The target was EACC1, an effector-associated constant component from Amycolatopsis; the sequence shown may be just one domain of it. The site comprised a strand from Ala99 to Glu102, a helix from Asp109 to Leu118, and the neighboring loop residues Asp98, Gln105, Gly106 and Asp108.

Target sequence: MSDSEPTLELRVHRGGNAVLTERLTRELYAELNEFEDVVMRYAPPAPPGENSKSAVADAVTLWAFLSTAATVTGTVLVQAIKTWAEAKRCTVRLTIGDAEIELPQGLDDAQERVIVKLLEERRS

Starting nanobody: QVQLQESGGGLVQPGGSLRLSCAASGLTDSSYILGWFRQAPGKEREFVAMIRTSSGTTDYADSVKGRFTISRDNGKNTVYLQMDSLKPEDTAVYYCAASRILTDGYYDEEIYGSWGQGTQVTVSS

Backbone model:
């Protein structure tokens, strides 16, 4: 509850279709919330105009919180997101601290291990 | 899988120039940070230079700024490090690295998932 910063942020992108993107976002929320030790939230809306350089701010941002006692590993979580995004033919932009990457396109095993490491380091 | 191969290292006198090449294979159309790091004997590996493939934005360690230039060959996925006004303290093994993680923390070697084997640069009279 006192955790003001999520372990990771997620944003779904499916080119040009706001209704489909919103539906997919709710589906991803539900998918990840099935993990016993993952708490999902919708991020508060960003103020309009404050971050105009990232201009495309229509998509809802999801927040995921992983407890330090969680049995789910960063590897399992990243693979679940990657597999889900492949199945839905969309991309999911992950933000872990100041680091950002889009799944699933172009992600090899070496880079995935780095992402998992960053995620595990952020888990308190 | 991204694979990186450095070449162009060698022995050069102080004040000389050398150009390192890094051949990258397995790059996708995604954005990458491509970087050069170096490790001198008995020292930790340190950041030298980076280039973002999408924007062409570059940055350099303070110790090499104005002397080294990073660039890319758009058609061949090759990254270069032009090293001018070389000094004995530039002696090191130079490594090429690649990351798909977009971050301002590109100085941190831990964000790079792919590395080359390194090429030796020796600056000595």
């Amino acid at each position: 509850m006192s955790d003001s910063e999520p372990t990771l942020e997620l944003r779904v992108h499916r080119g040009g279709n706001a209704v489909l993107t919103e539906r997919l976002t709710r589906e991803l929320y539900a998918e990840l919330n099935e993990f016993e030790d993952v708490v999902m939230r919708y991020a508060p809306p960003a103020p309009p105009g404050e971050n105009s350089k990232s201009a495309v701010a229509d998509a809802v941002t999801l927040w995921a919180f992983l407890s330090t006692a969680a049995t789910v590993t960063g590897t399992v979580l990243v693979q679940a997101i990657k597999t889900w995004a492949e199945a839905k033919r969309c991309t999911v932009r992950l933000t872990i601290g100041d680091a950002e990457i889009e799944l699933p396109q172009g992600l090899d095993d070496a880079q995935e291990r780095v992402i998992v490491k960053l995620l595990e380091e952020r888990r308190s | 899988q991204v694979q990186l191969q450095e070449s162009g290292g060698g022995l050069v006198q102080p004040g000389g120039s050398l150009r390192l090449s890094c051949a990258a294979s397995g790059l996708t159309d995604s954005s990458y940070i491509l970087g050069w790091f170096r490790q001198a004997p008995g020292k930790e590996r340190e950041f030298v230079a980076m280039i973002r493939t999408s924007s062409g934005t570059t940055d350099y360690a303070d110790s090499v700024k104005g002397r080294f230039t990073i660039s890319r060959d758009n058609g061949k996925n090759t990254v270069y490090l032009q090293m001018d006004s070389l000094k004995p303290e530039d002696t090191a093994v130079y490594y090429c690295a690649a990351s798909r993680i977009l971050t301002d923390g590109y100085y941190d070697e831990e964000i790079y998932g792919s590395w080359g084997q390194g090429t030796q640069v020796t600056v000595s009279s």

Numbering ran sequentially along each chain, with no antibody scheme applied. Every structure here was computed, and every statement about binding came from a prediction rather than a measurement.

At the start, the nanobody bound through CDR3. Its Ser99, Arg100 and Ile101 gathered around the target's Gln111, its Leu102 and Thr103 followed the target's strand, and its Glu110 formed a salt bridge with the target's Lys117.

The first step put threonine in place of Leu102 and aspartate in place of Ser114, giving what was predicted to be a better binder. Position 102 kept its backbone hydrogen bond to the target's Glu100, while the new aspartate sat near a like charge, the target's Asp108. The binder's Gly113 gained a backbone hydrogen bond to the target's Gln111, though its Ile101 and Thr103 lost some packing. Threonine suits strand geometry, but neither substitution could be credited alone. Both were carried into the current lead.

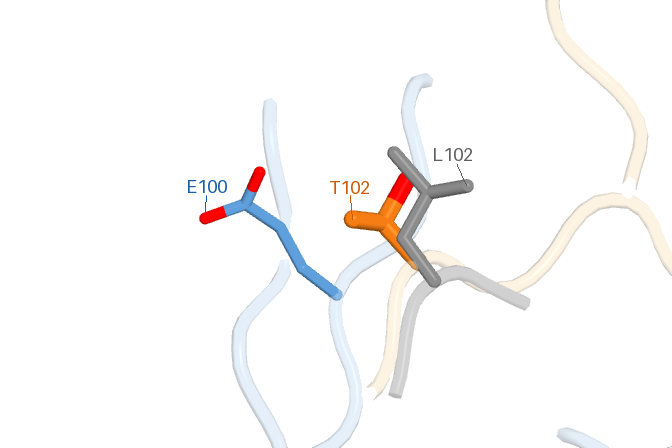
Threonine in place of Leu102 beside the target's Glu100, with the old side chain gray, the new one orange and target residues blue. Dashes in these pictures mark polar contacts in a single prediction; a bond that most other predictions lack is treated as absent in the text.

Methionine in place of Ser30, in CDR1, left the predicted hold on the target far looser. The serine had only grazed the target's Gln105, and the variant could not be placed with confidence. A long side chain may not have fitted there.

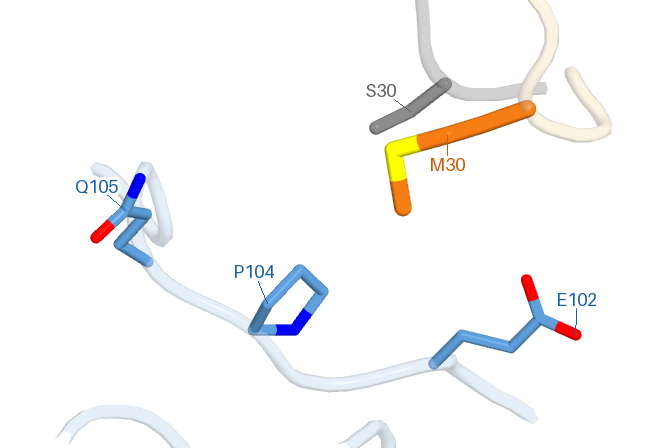
Methionine in place of Ser30, with the target's Glu102, Pro104 and Gln105.

The outcome of leucine in place of Ser99 was a large loss of predicted binding. Serine had lain in light contact with the target's Gln111, whereas the leucine variant had no reliable pose. A branched, nonpolar group probably sat poorly in this polar spot.

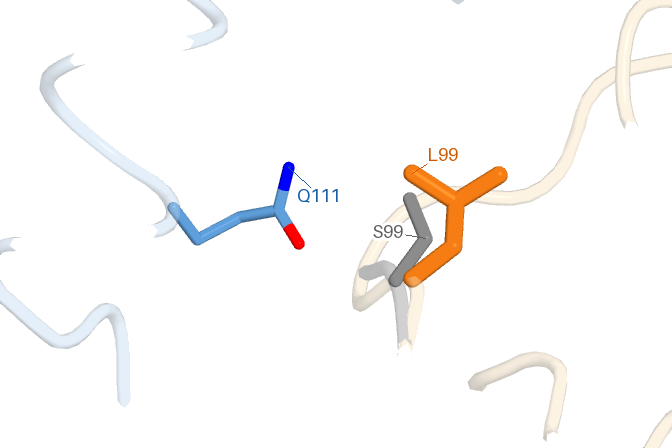
Leucine in place of Ser99, laid onto the earlier pose near the target's Gln111.

With arginine in place of Thr102, modelled binding moved neither up nor down. Arginine kept the backbone bond to the target's Glu100 and added packing and a salt bridge with it. However, it also approached the target's positive Arg93, and the binder's Gly113 lost its hydrogen bond. These effects may have cancelled, and threonine stayed.

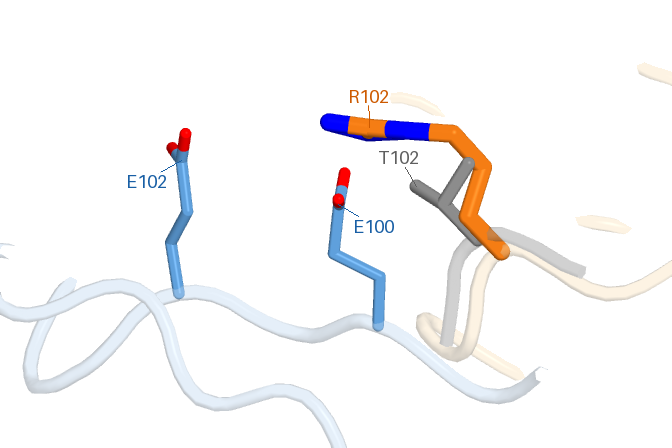
Arginine in place of Thr102, with the target's Glu100 and Glu102.

For the variant with arginine in place of Gly105, the interface was predicted to bind better. Glycine had scarcely reached the target's Asp98; arginine lay against it and formed a salt bridge, the likely source of the gain. The binder's Thr103 shifted its hydrogen bond to the backbone of that aspartate, and its Gly113 let go of the target's Gln111. This became the current lead.

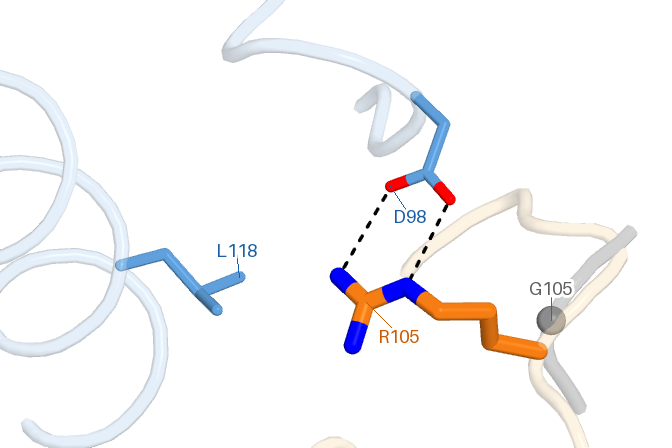
Arginine in place of Gly105, with the target's Asp98 and Leu118.

As for aspartate in place of Thr103, the binder ended up binding far worse in the prediction. Threonine had hydrogen-bonded to the backbone of the target's Asp98, and the variant yielded no dependable pose. Setting one carboxylate beside another plausibly caused repulsion.

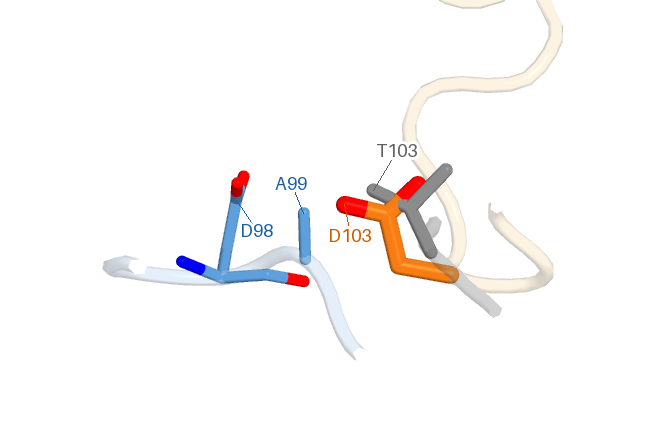
Aspartate in place of Thr103, laid onto the earlier pose near the target's Asp98 and Ala99.

Next came valine in place of Ile111, predicted to be a worse binder. Either side chain only brushed the target's Gln111 and Val114. Elsewhere, the binder's Arg100 stopped packing against the target's Ile101, and its Thr103 lost its hydrogen bond. The larger isoleucine perhaps supported the shape of CDR3, and it was retained.

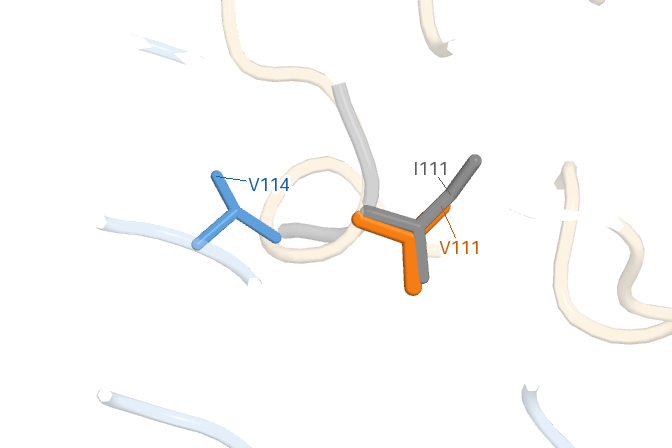
Valine in place of Ile111, with the target's Val114.

Leucine in place of the binder's Ile101, together with asparagine in place of Tyr112, made the modelled grip much looser. The isoleucine had rested on the target's Ala99, and the tyrosine had just touched the target's Val114. No convincing pose remained. Either an altered nonpolar shape or the missing aromatic ring could have been responsible.

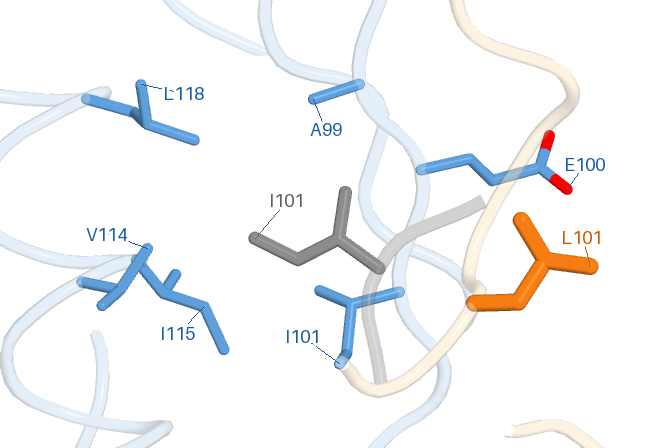
Leucine in place of Ile101, laid onto the earlier pose among the target's Ala99, Glu100, Ile101, Val114, Ile115 and Leu118.

Serine in place of Thr102, combined with tyrosine in place of Arg105, brought a large loss of computed binding. Serine preserved threonine's contacts with the target's Glu100. Tyrosine still lay against the target's Asp98 but offered a hydrogen bond instead of a salt bridge, and the binder's Thr103 lost its own bond there. The missing charge was a reasonable suspect, although the paired substitutions left that unproven.

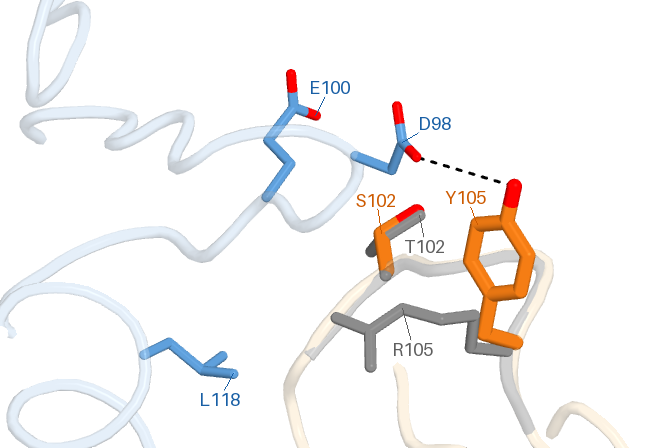
Serine in place of Thr102 and tyrosine in place of Arg105, with the target's Asp98, Glu100 and Leu118.

According to the model, arginine in place of Ser31 left binding about level with the current lead. Neither residue made a lasting contact with the target, so the added charge apparently found no partner. Serine was kept.

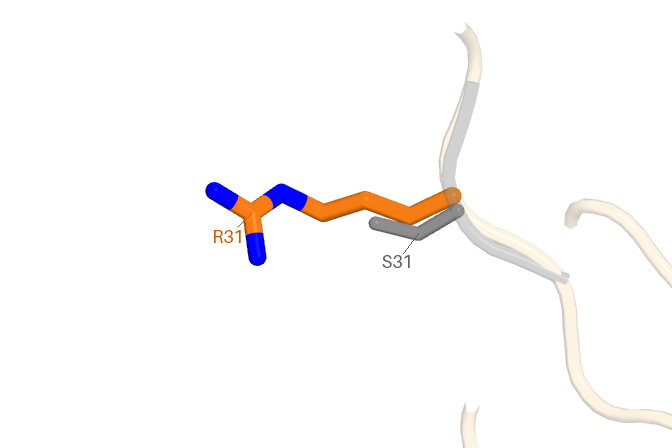
Arginine in place of Ser31, with no target residue close enough to be drawn.

With glycine in place of Arg100, the interface was expected to bind better. Arginine had packed against the target's Ile101, Gln105, Leu107 and Gln111 and hydrogen-bonded to the backbone of its Glu102 and Gln105. Glycine retained only a backbone bond to the target's Gln111. Yet the binder's Thr28 and Ser30 now engaged the target's Gln105, and its Ile101 packed against the target's Gln111, although its Thr103 lost a hydrogen bond. Removing a bulky side chain, even a well-connected one, seemed to let CDR1 move in. The substitution joined the current lead.

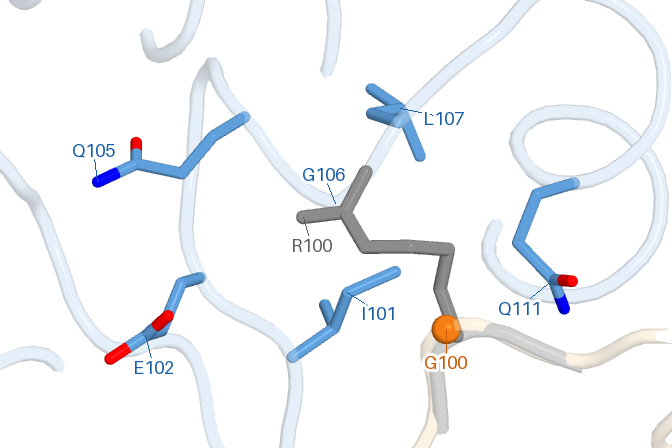
Glycine in place of Arg100, with the target's Ile101, Glu102, Gln105, Gly106, Leu107 and Gln111.

Given alanine in place of Ser30, the nanobody came out binding better in the model. Alanine packed against the target's Gln105 as serine had. The binder's Ser31 gained a backbone hydrogen bond to the target's Glu102, its Thr103 recovered its bond, and its Glu110 no longer sat near the target's like-charged Glu121. Taken with the methionine result, this suggested a snug site suited to a methyl group. Alanine was carried forward.

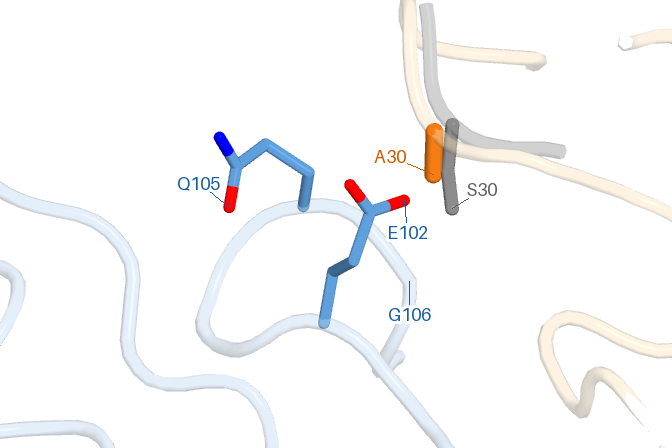
Alanine in place of Ser30, with the target's Glu102, Gln105 and Gly106.

Another step put leucine in place of Ser99, now in the updated lead, and gave a predicted binder that was far worse. Serine by then hydrogen-bonded to the target's Gln111, which a leucine side chain cannot do. Again no trustworthy pose emerged, reinforcing the case for a small polar residue.

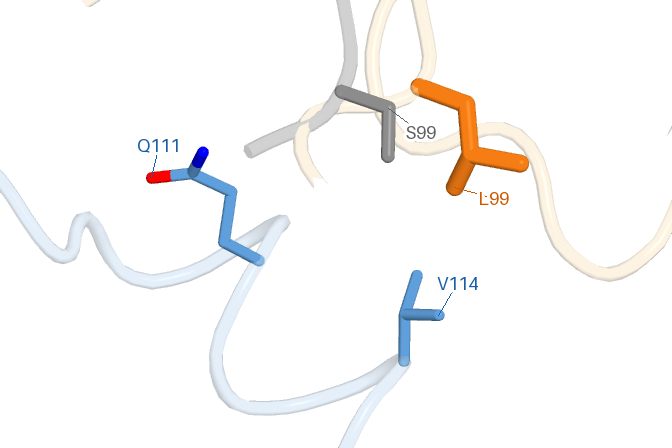
Leucine in place of Ser99, with the target's Gln111 and Val114.

Arginine in place of Asp29 loosened the computed hold greatly. Aspartate had merely skimmed the target's Gln105. Arginine reached the target's Ile101 and Gly106 and hydrogen-bonded to the backbone of its Glu102 and Gln105. However, the binder's Thr28 and Ala30 lost their contacts with that glutamine, and its Glu110 again neared the target's Glu121. The new contacts apparently came at the cost of CDR1's seating.

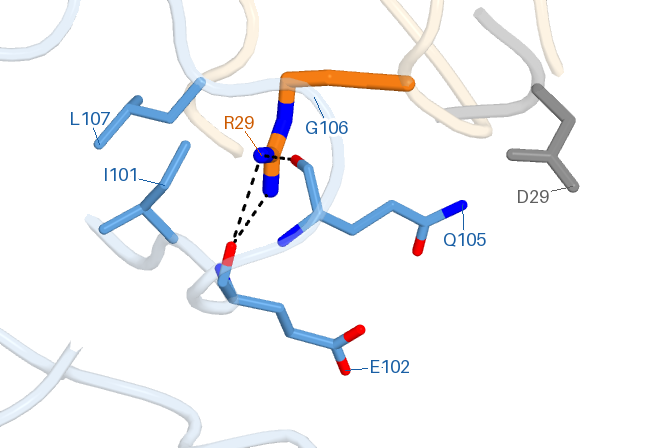
Arginine in place of Asp29, with the old binder laid onto the new pose near the target's Ile101, Glu102, Gln105, Gly106 and Leu107.

The result of glutamate in place of Asp29 was no real change in predicted binding. The longer acid packed against the target's Gln105, and the neighboring contacts survived. Aspartate remained in the current lead.

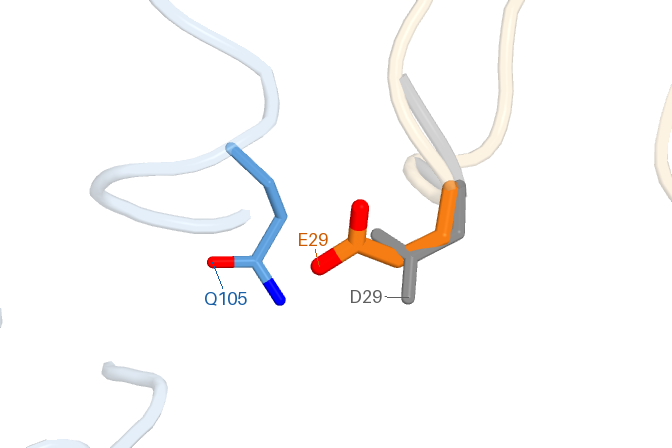
Glutamate in place of Asp29, with the target's Gln105.

With glutamine in place of Asp29, modelled binding moved sharply downward. Glutamine made only glancing contacts, around the target's Gln105 and Gln111, and the binder's Thr28 and Ala30 came away as they had with arginine. Since glutamine resembles glutamate in size, negative charge seemed to be what kept CDR1 in position, though the contacts did not reveal how.

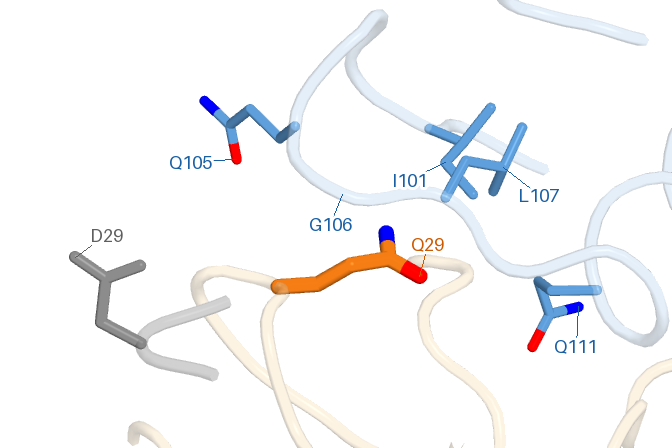
Glutamine in place of Asp29, with the old binder laid onto the new pose near the target's Ile101, Gln105, Gly106, Leu107 and Gln111.

The best design overall carried Ala30, Gly100, Thr102, Arg105 and Asp114. It was predicted to bind far better than the starting nanobody, with a confidently modelled interface.

Final nanobody: QVQLQESGGGLVQPGGSLRLSCAASGLTDASYILGWFRQAPGKEREFVAMIRTSSGTTDYADSVKGRFTISRDNGKNTVYLQMDSLKPEDTAVYYCAASGITTDRYYDEEIYGDWGQGTQVTVSS

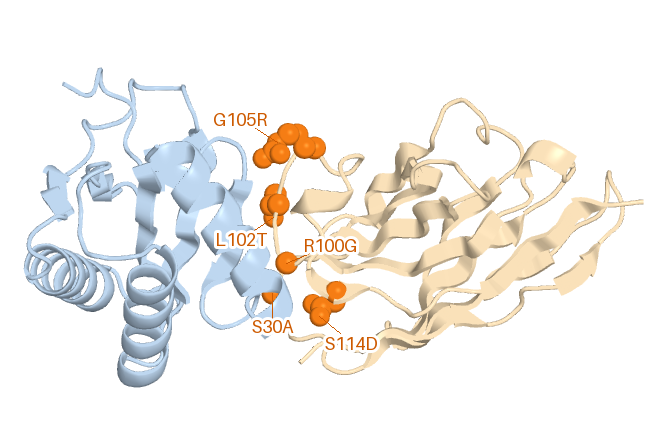
The final complex, with the target pale blue, the binder pale orange and the side chains that differ from the start as orange spheres.

The predictions favored a CDR3 that paired with the target's strand through the backbone of position 102, where threonine and arginine served equally. They favored the binder's Thr103 and a positive Arg105 at the target's Asp98, and retained its Glu110 opposite the target's Lys117. The binder's Ile101 supplied nonpolar packing against the target's Ala99, Ile101 and Ile115. Around the target's Gln111, the preferred binder residues were a small polar Ser99, Gly100 and isoleucine at 111. Beside the target's Gln105, CDR1 did best with Thr28, an acid at 29 and alanine at 30.

The predictions disfavored bulk at binder positions 30, 99 and 100, an acid at 103, a shorter side chain at 111, and loss of the negative charge at 29. Extra contacts from one long side chain did not pay when its neighbors lost theirs.